A nanobody against a GreA/GreB C-terminal domain-containing protein

A phenylalanine, the aromatic member of an otherwise largely polar loop, marked the binding site on the target, a transcription elongation factor GreA/GreB C-terminal domain-containing protein. The binder was a nanobody of 117 residues. All structures and outcomes described here were computed, and no affinity was measured.

Target sequence: MAKPKIILSEQDVERLETMLENQDKLSETMLQLEDELARAEVIKPEDMPSNIVTMHARALLTIAPSTEPVEITLVYPHEFKGEKGQVNVVAPIGTAILGLAEGQTIEWPQPDGQLMKVTIEKVLYQPEREGDYL

Starting nanobody: QVQLQESGGGLVEAGGSLRLSCLGSGLFSSLDFVGWFRQAPGKEREFVASILINIDITNYADSVKGRFTISRDNAKNTVYLQMSSLKPEDTAVYYCAGDGFGGPLVWGQGTQVTVSS

Predicted starting complex, target first:
């Protein structure tokens, strides 16, 4: 399933573009992220809808076939420490969920041919909604 | 750049247990998926179990559900496969594989598991 058009803040786009520019070589996922940034609707952080998974958001996801939700925090590569719940934005699942809204679903295949289906159940924390412009 | 090394294989009687380890080196934290696969002589490699690193979403082949458990210890850069209630049909070379950021899978060299009746 193709990823829908996403909405990103000016701050997230600037930081994500800087992160990608600092890479010597871009992985396939990084190239996908670059394309998504180029086609995204870019708005001011204060205008960001409150239900969007933005950078540093904490979100509750369901990943089929499991019905048990998981809580994640979306982080930049330099912040990634491998801690429980951290999702690197340049990992396939991180790139897949960035900019999605509550209720949206994206599907992608695993290496063994099984299909993963990720649904954004709730955005528990969003910097833009809370006024935490980091 | 990630390198994977399996260990913990061996000979075990039917009904027994083994714990396989998949040790990652390099940028293990760059993986979002680690899976175990196995290949018996004369057969194609088949999926056994997988885990999405850091969020602990697991998946299992039907043939091993309820008997095998995948887990991880990120501090040790290690993914485990706890195998219980082993059957002769579980005899195979077990491989771990990782998928980092949309690239091709990185494979370990494999560890032999032999289950005797």
């Amino acid at each position: 399933m193709a990823k829908p058009k996403i909405i990103l803040s000016e701050q997230d786009v600037e930081r994500l573009e800087t992160m990608l520019e600092n890479q010597d070589k871009l992985s396939e996922t990084m190239l996908q992220l670059e394309d998504e940034l180029a086609r995204a609707e870019v708005i001011k952080p204060e205008d960001m809808p409150s239900n969007i998974v933005t950078m540093h958001a904490r979100a509750l996801l369901t990943i089929a076939p499991s019905t048990e939700p998981v809580e994640i925090t979306l982080v930049y590569p330099h912040e990634f420490k491998g801690e429980k719940g951290q999702v690197n934005v340049v990992a396939p699942i991180g790139t897949a969920i960035l900019g999605l809204a509550e209720g949206q679903t994206i599907e992608w295949p695993q290496p063994d041919g099984q299909l993963m289906k990720v649904t954004i159940e709730k955005v528990l924390y969003q910097p833009e909604r809370e006024g935490d412009y980091l | 750049q990630v390198q994977l090394q399996e260990s913990g294989g061996g000979l075990v009687e039917a009904g027994g247990s083994l714990r396989l380890s998949c040790l990652g080196s390099g940028l293990f934290s760059s993986l979002d998926f680690v899976g175990w696969f196995r290949q018996a002589p004369g057969k194609e490699r088949e999926f056994v179990a997988s885990i999405l690193i850091n969020i602990d979403i697991t998946n299992y082949a039907d043939s091993v559900k309820g008997r095998f458990t995948i887990s991880r210890d990120n501090a040790k850069n290690t993914v485990y496969l706890q195998m219980s209630s082993l059957k002769p049909e579980d005899t195979a070379v077990y491989y771990c594989a990782g998928d980092g950021f949309g690239g091709p899978l990185v494979w370990g060299q494999g560890t032999q598991v032999t289950v005797s009746s």

Numbering runs sequentially along each chain, not by an antibody scheme. In the starting model, the nanobody's CDR2 lay along the target loop containing Phe80, while CDR3 reached target Val90 and Ala91. CDR1 met both Phe80 and the target's Pro111 loop, and framework Phe47 rested against target Asp112. Each candidate was built on the current lead, the best design up to that point.

Candidate 1. The F33G/L105R variant was predicted to bind less tightly than the current lead, the starting design. Phe33 in CDR1 had lain against target Gln110 and Pro111, and Leu105 in CDR3 against the same proline. No reliable placement emerged for the variant. Proline rings pair well with aromatic faces, so removing the phenyl ring and bringing in a charge may have spoiled a nonpolar patch.

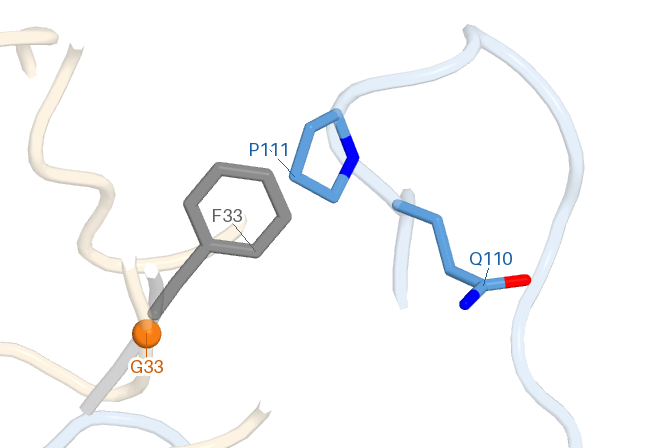
F33G beside target Gln110 and Pro111, with the old side chain gray, the new one orange and target residues blue. These views use one predicted model apiece and draw its polar contacts as dashes; the discussion ignores those that don't recur across predictions.

Candidate 2. All told, S29L with N54D was expected to bind more weakly. Ser29 in CDR1 had touched target Phe80. Asn54 in CDR2 had contacted target Phe80 and Gly82 and hydrogen-bonded to the backbone of Gly85 and Gln86. The new pose was uncertain. A carboxylate may be unwelcome near backbone carbonyls, although the bulkier leucine could also have been responsible.

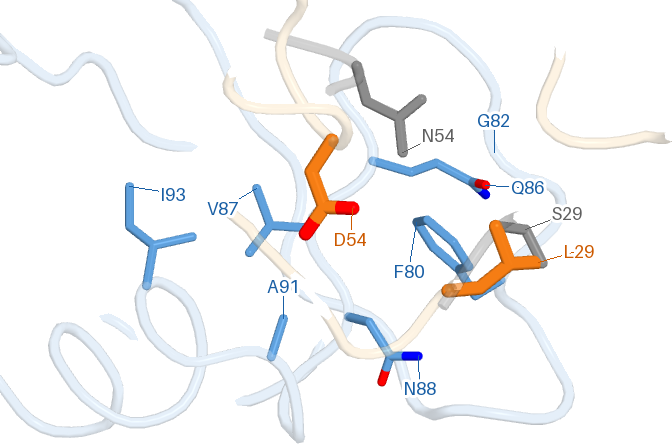
N54D and S29L with target residues including Phe80, Gly82 and Gln86.

Candidate 3. Against the target, the S50G/D56S/L105V form performed worse in the predictions than the current lead. Ser50 and Asp56 in CDR2 had made no consistent target contact, whereas Leu105 had reached target Pro111. A shorter valine might fall short of that ring, but the complex was too poorly defined to tell.

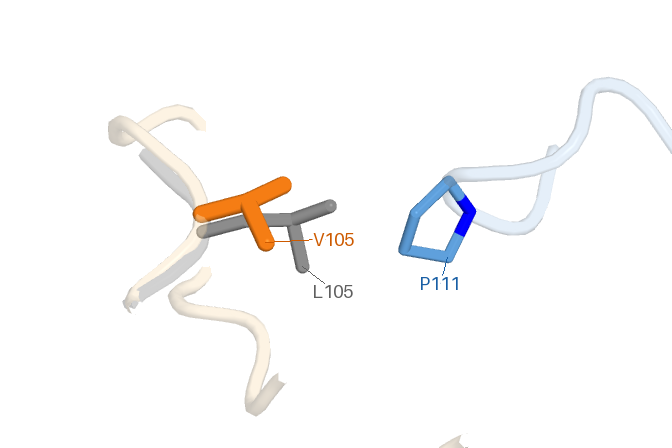
L105V near target Pro111, with the variant laid onto the earlier design's pose.

Candidate 4. The predicted change in binding for L52P, N59Y and D99T was a large decrease. In CDR2, Leu52 had rested on target Met116, and Asn59 had grazed Asp112 and Gln114; Asp99 in CDR3 had adjoined target Pro111. No dependable pose was found. Proline removes a backbone NH and may have distorted CDR2, though its effect was not isolated.

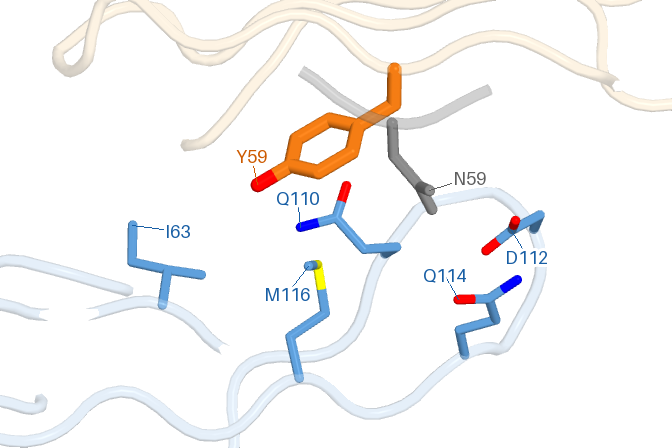
N59Y among target Ile63, Gln110, Asp112, Gln114 and Met116.

Candidate 5. The D99I variant was modelled as binding about as tightly as the current lead, which was retained. Isoleucine met target Pro111 as aspartate had, while the nanobody's Leu105 lost contact with it. The charge at position 99 therefore seemed dispensable, and any benefit from a nonpolar side chain may have been offset by that loss.

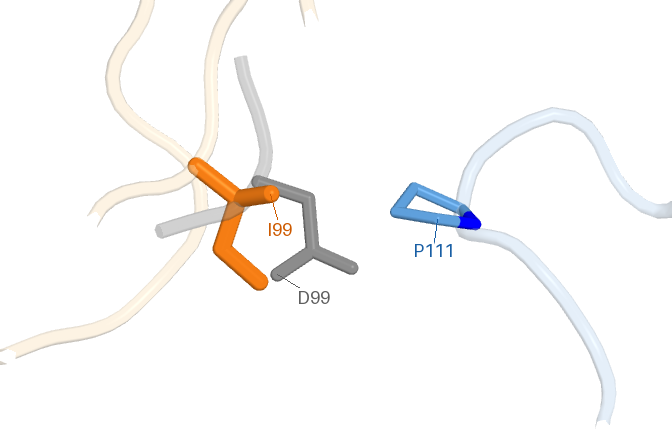
D99I beside target Pro111.

Candidate 6. Taken together, N54D and D99T weakened predicted binding. Neither the hydrogen bonds from position 54 to the target backbone nor the contact of position 99 with target Pro111 could be confirmed in the uncertain model. Since position 99 had tolerated isoleucine, and N54D had already appeared in a weaker candidate, suspicion fell on the new aspartate, without proof.

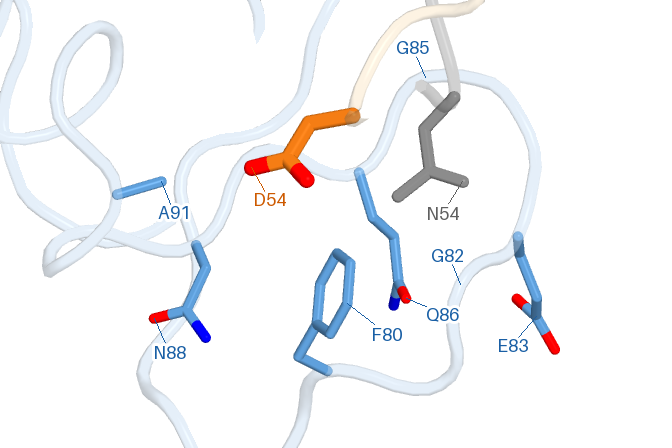
N54D by target residues including Phe80, Gly82, Gly85 and Gln86.

Candidate 7. The S50A form fared worse than the current lead in the computation. Ser50 had no persistent target contact, yet removing only its hydroxyl left the binder without a trustworthy pose. The contacts did not explain this. The hydroxyl may have supported CDR2 or formed a transient polar interaction, which would also fit the result for S50G.

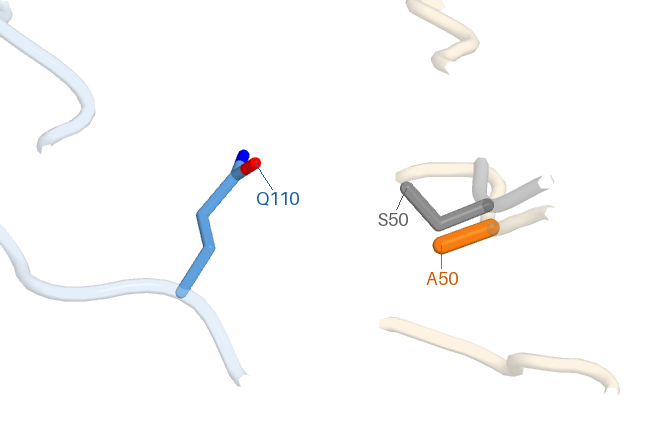
S50A near target Gln110.

Candidate 8. For S29H, F33I and N54Q, the computed change was a steep fall in binding. The original residues had held the target's Phe80 loop and its Gln110 and Pro111, and the variant could not be placed with assurance. Isoleucine lacks the flat face of phenylalanine, and glutamine may be too long to sit so near the target backbone. Their shares of the loss could not be separated.

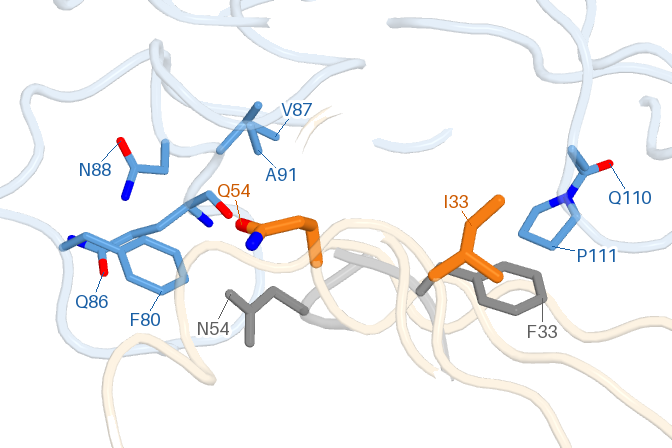
N54Q and F33I with target residues including Phe80, Gln86, Gln110 and Pro111.

Candidate 9. The I55V/N59I/F101L variant was predicted to hold the target less tightly than the current lead. Ile55 in CDR2 had skimmed a nonpolar target surface including Ile72, Val87 and Ile93, and Asn59 had lain near target Asp112. Phe101 in CDR3 had covered target Asn88, Val90 and Ala91, its backbone hydrogen-bonding to Ser27 and Thr29. With the pose unresolved, reduced nonpolar coverage and lost polarity at position 59 both remained possible causes.

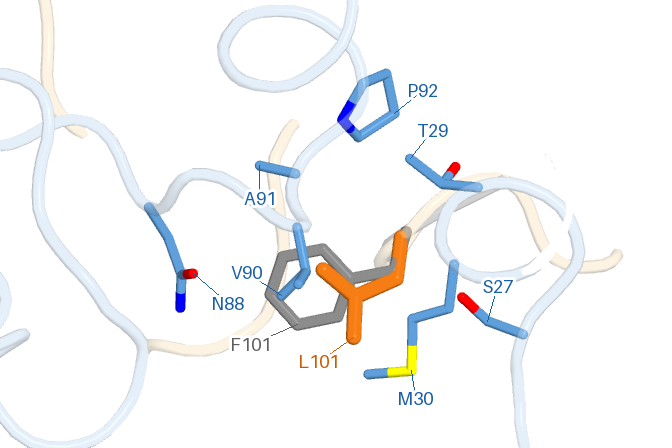
F101L among target residues including Ser27, Thr29, Asn88, Val90 and Ala91.

Candidate 10. On balance, L52V, D56E and F101I made no real difference to predicted binding, and the lead stayed unchanged. The pose shifted. Val52 only brushed target Gln110 instead of resting on Met116, and Glu56, like the aspartate, found no steady partner. Ile101 kept target Val90 but lost the other contacts and the backbone hydrogen bonds. An aromatic ring at position 101 was apparently not essential.

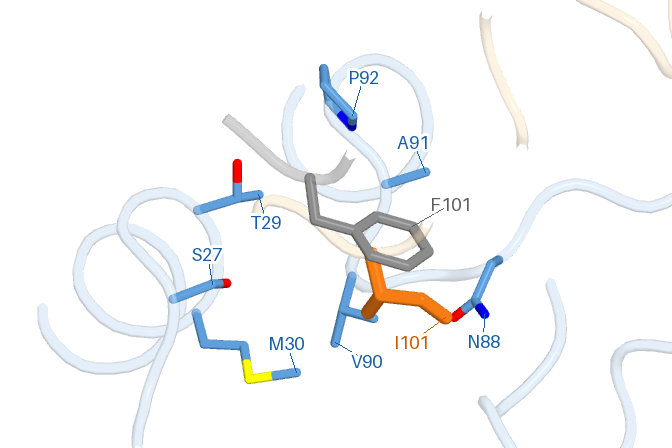
F101I near target residues including Ser27, Asn88, Val90 and Ala91.

Candidate 11. Against the target, the D32P/F33V form was computed to perform far worse than the current lead. Asp32 in CDR1 had lain on target Ala91 and Pro92, and Phe33 on Gln110 and Pro111. No credible pose remained. Proline may have strained CDR1, and once again a weaker candidate lacked the ring at position 33, though always alongside other mutations.

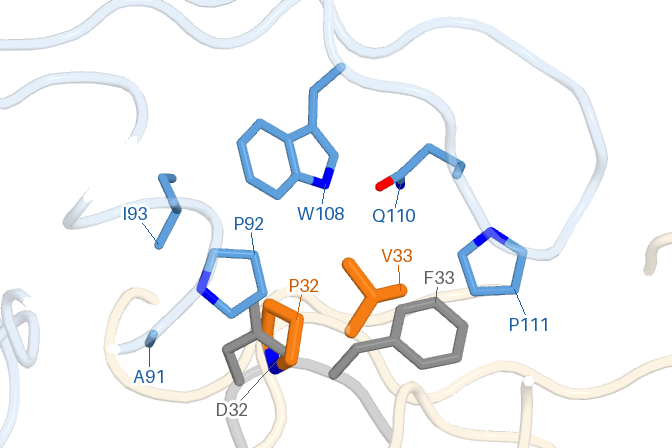
F33V and D32P with target residues including Ala91, Pro92, Gln110 and Pro111.

Candidate 12. The predicted change for G100R was an increase in binding, and it became the current lead. Neither glycine nor arginine at this CDR3 position touched the target consistently, and the nanobody's Leu52 lost its contact with target Met116. Direct contacts thus gave no explanation. Arginine might have restricted the loop or offered long-range attraction to an acidic target.

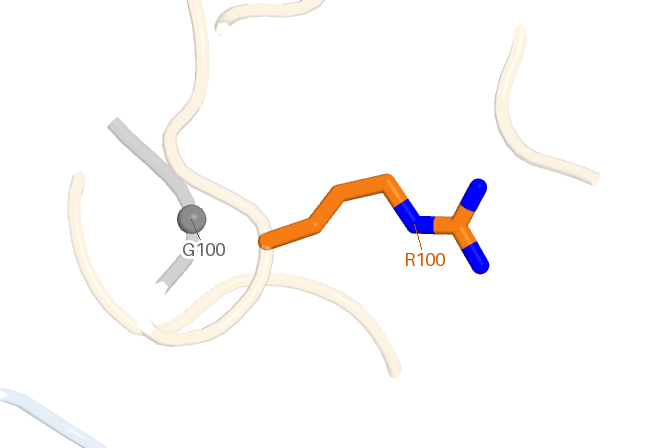
G100R, with no target residue close enough to be drawn.

Candidate 13. The G102N variant was expected to bind less tightly than the new lead, which was kept. Gly102 in CDR3 had lightly touched target Ser27, Glu28, Thr29 and Pro92; asparagine grazed only Ser27. The nanobody's Phe101 lost target Phe80 and Asn88, and Ser50 lost a hydrogen bond that it made to target Asp112 in the lead. Adding a side chain beside the target helix probably disturbed the wider fit.

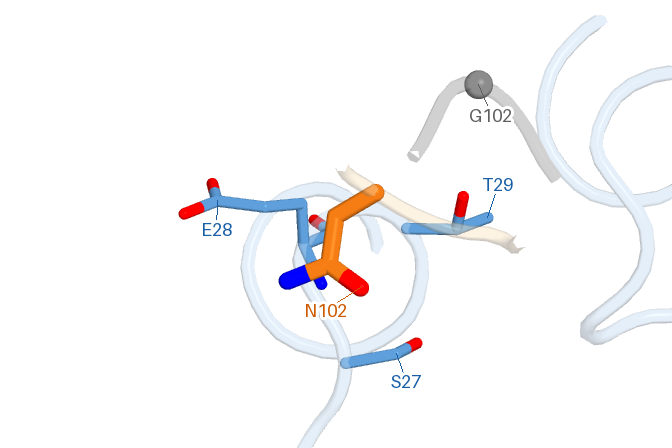
G102N by target Ser27, Glu28 and Thr29, with the old binder laid onto the new pose.

Candidate 14. All told, N54G, I57T and P104G strengthened predicted binding, and all were carried forward. Gly54 gave up the asparagine's other contacts but kept the backbone hydrogen bond to target Gly85. Thr57 in CDR2 only brushed target Ile63, which isoleucine had pressed against, and Met116. Position 104 in CDR3 still had no steady contact. Meanwhile, the nanobody's Ile55 settled onto target Val87 and Ile93, and framework Arg72 hydrogen-bonded to the backbone of target Gly82. Glycine may have let CDR2 seat more closely than aspartate or glutamine could, but no mutation was tested alone.

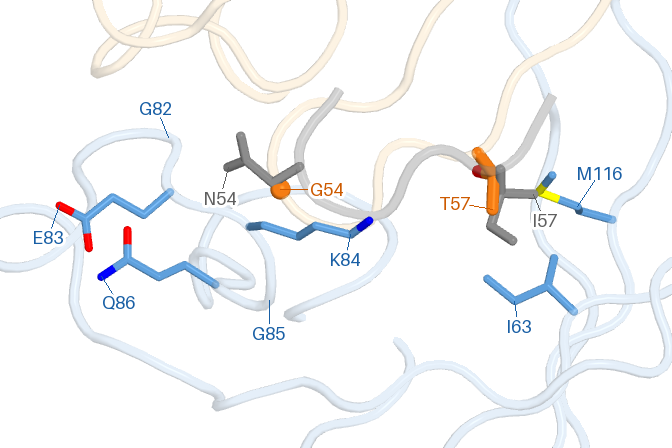
N54G and I57T with target residues including Ile63, Gly82, Gly85 and Met116.

Candidate 15. The L52V/F101R form outperformed the current lead in the predictions and replaced it. Leu52 had by then rested on target Ile93, which valine barely reached. Arg101 kept the backbone hydrogen bond to target Ser27 and the contact with Val90, but exchanged Phe80, Asn88 and Ala91 for Met30 and Pro77, also hydrogen-bonding to the Pro77 backbone. The nanobody's Asp32 gained target Phe80 and Phe37 gained Asp112, while Ile55 left Val87 and Ile93, and Asn59 lost a hydrogen bond to Asp112. Arginine combines a long aliphatic stem with a hydrogen-bonding tip that leucine and isoleucine lack, which plausibly helped, although L52V may have contributed.

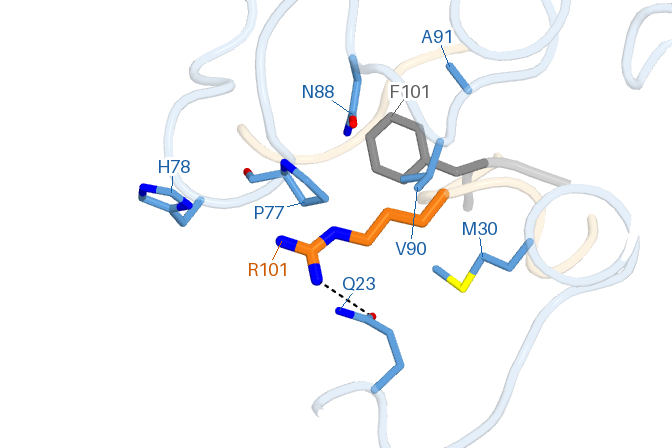
F101R among target residues including Met30, Pro77, Asn88 and Val90.

This last lead was the best design overall, carrying L52V, N54G, I57T, G100R, F101R and P104G. It was predicted to bind far better than the start, with moderate confidence in its modelled interface.

Final nanobody: QVQLQESGGGLVEAGGSLRLSCLGSGLFSSLDFVGWFRQAPGKEREFVASIVIGIDTTNYADSVKGRFTISRDNAKNTVYLQMSSLKPEDTAVYYCAGDRRGGGLVWGQGTQVTVSS

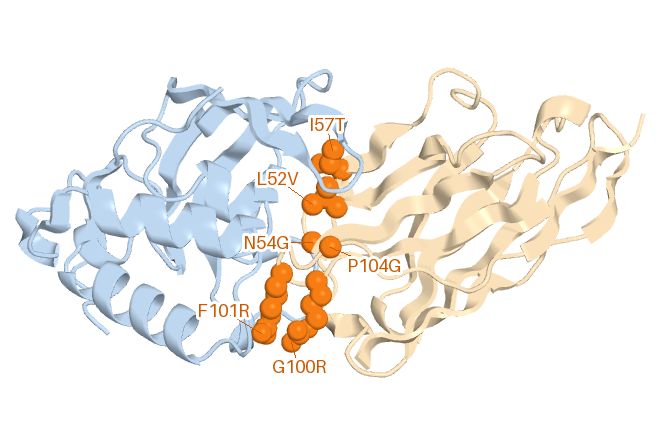
The final complex, with the target pale blue, the binder pale orange and side chains that differ from the start shown as orange spheres.

For this target, the predictions favored a close approach to the backbone of the Phe80 loop: binder Gly54 paired with Gly85, and framework Arg72 and Asn74 hydrogen-bonded to Gly82 and Lys81. Binder Asp32 and Ile53 covered Phe80 itself, while Ile55 and Thr57 met the nonpolar target residues Ile72, Ile63 and Met116. Around target Pro111 and Asp112, the favored binder residues were aromatic at 33, 37 and 47, with a serine hydroxyl at 50 to bond to the aspartate. In CDR3, the models preferred arginine at 101, reaching target Met30, Pro77 and Val90, and arginine at 100 for reasons that remained unclear.

The predictions argued most directly against alanine at binder position 50 and asparagine in place of Gly102. On evidence from combined mutations only, they also disfavored losing Phe33 or Leu105, aspartate or glutamine at 54, and proline at 32 or 52.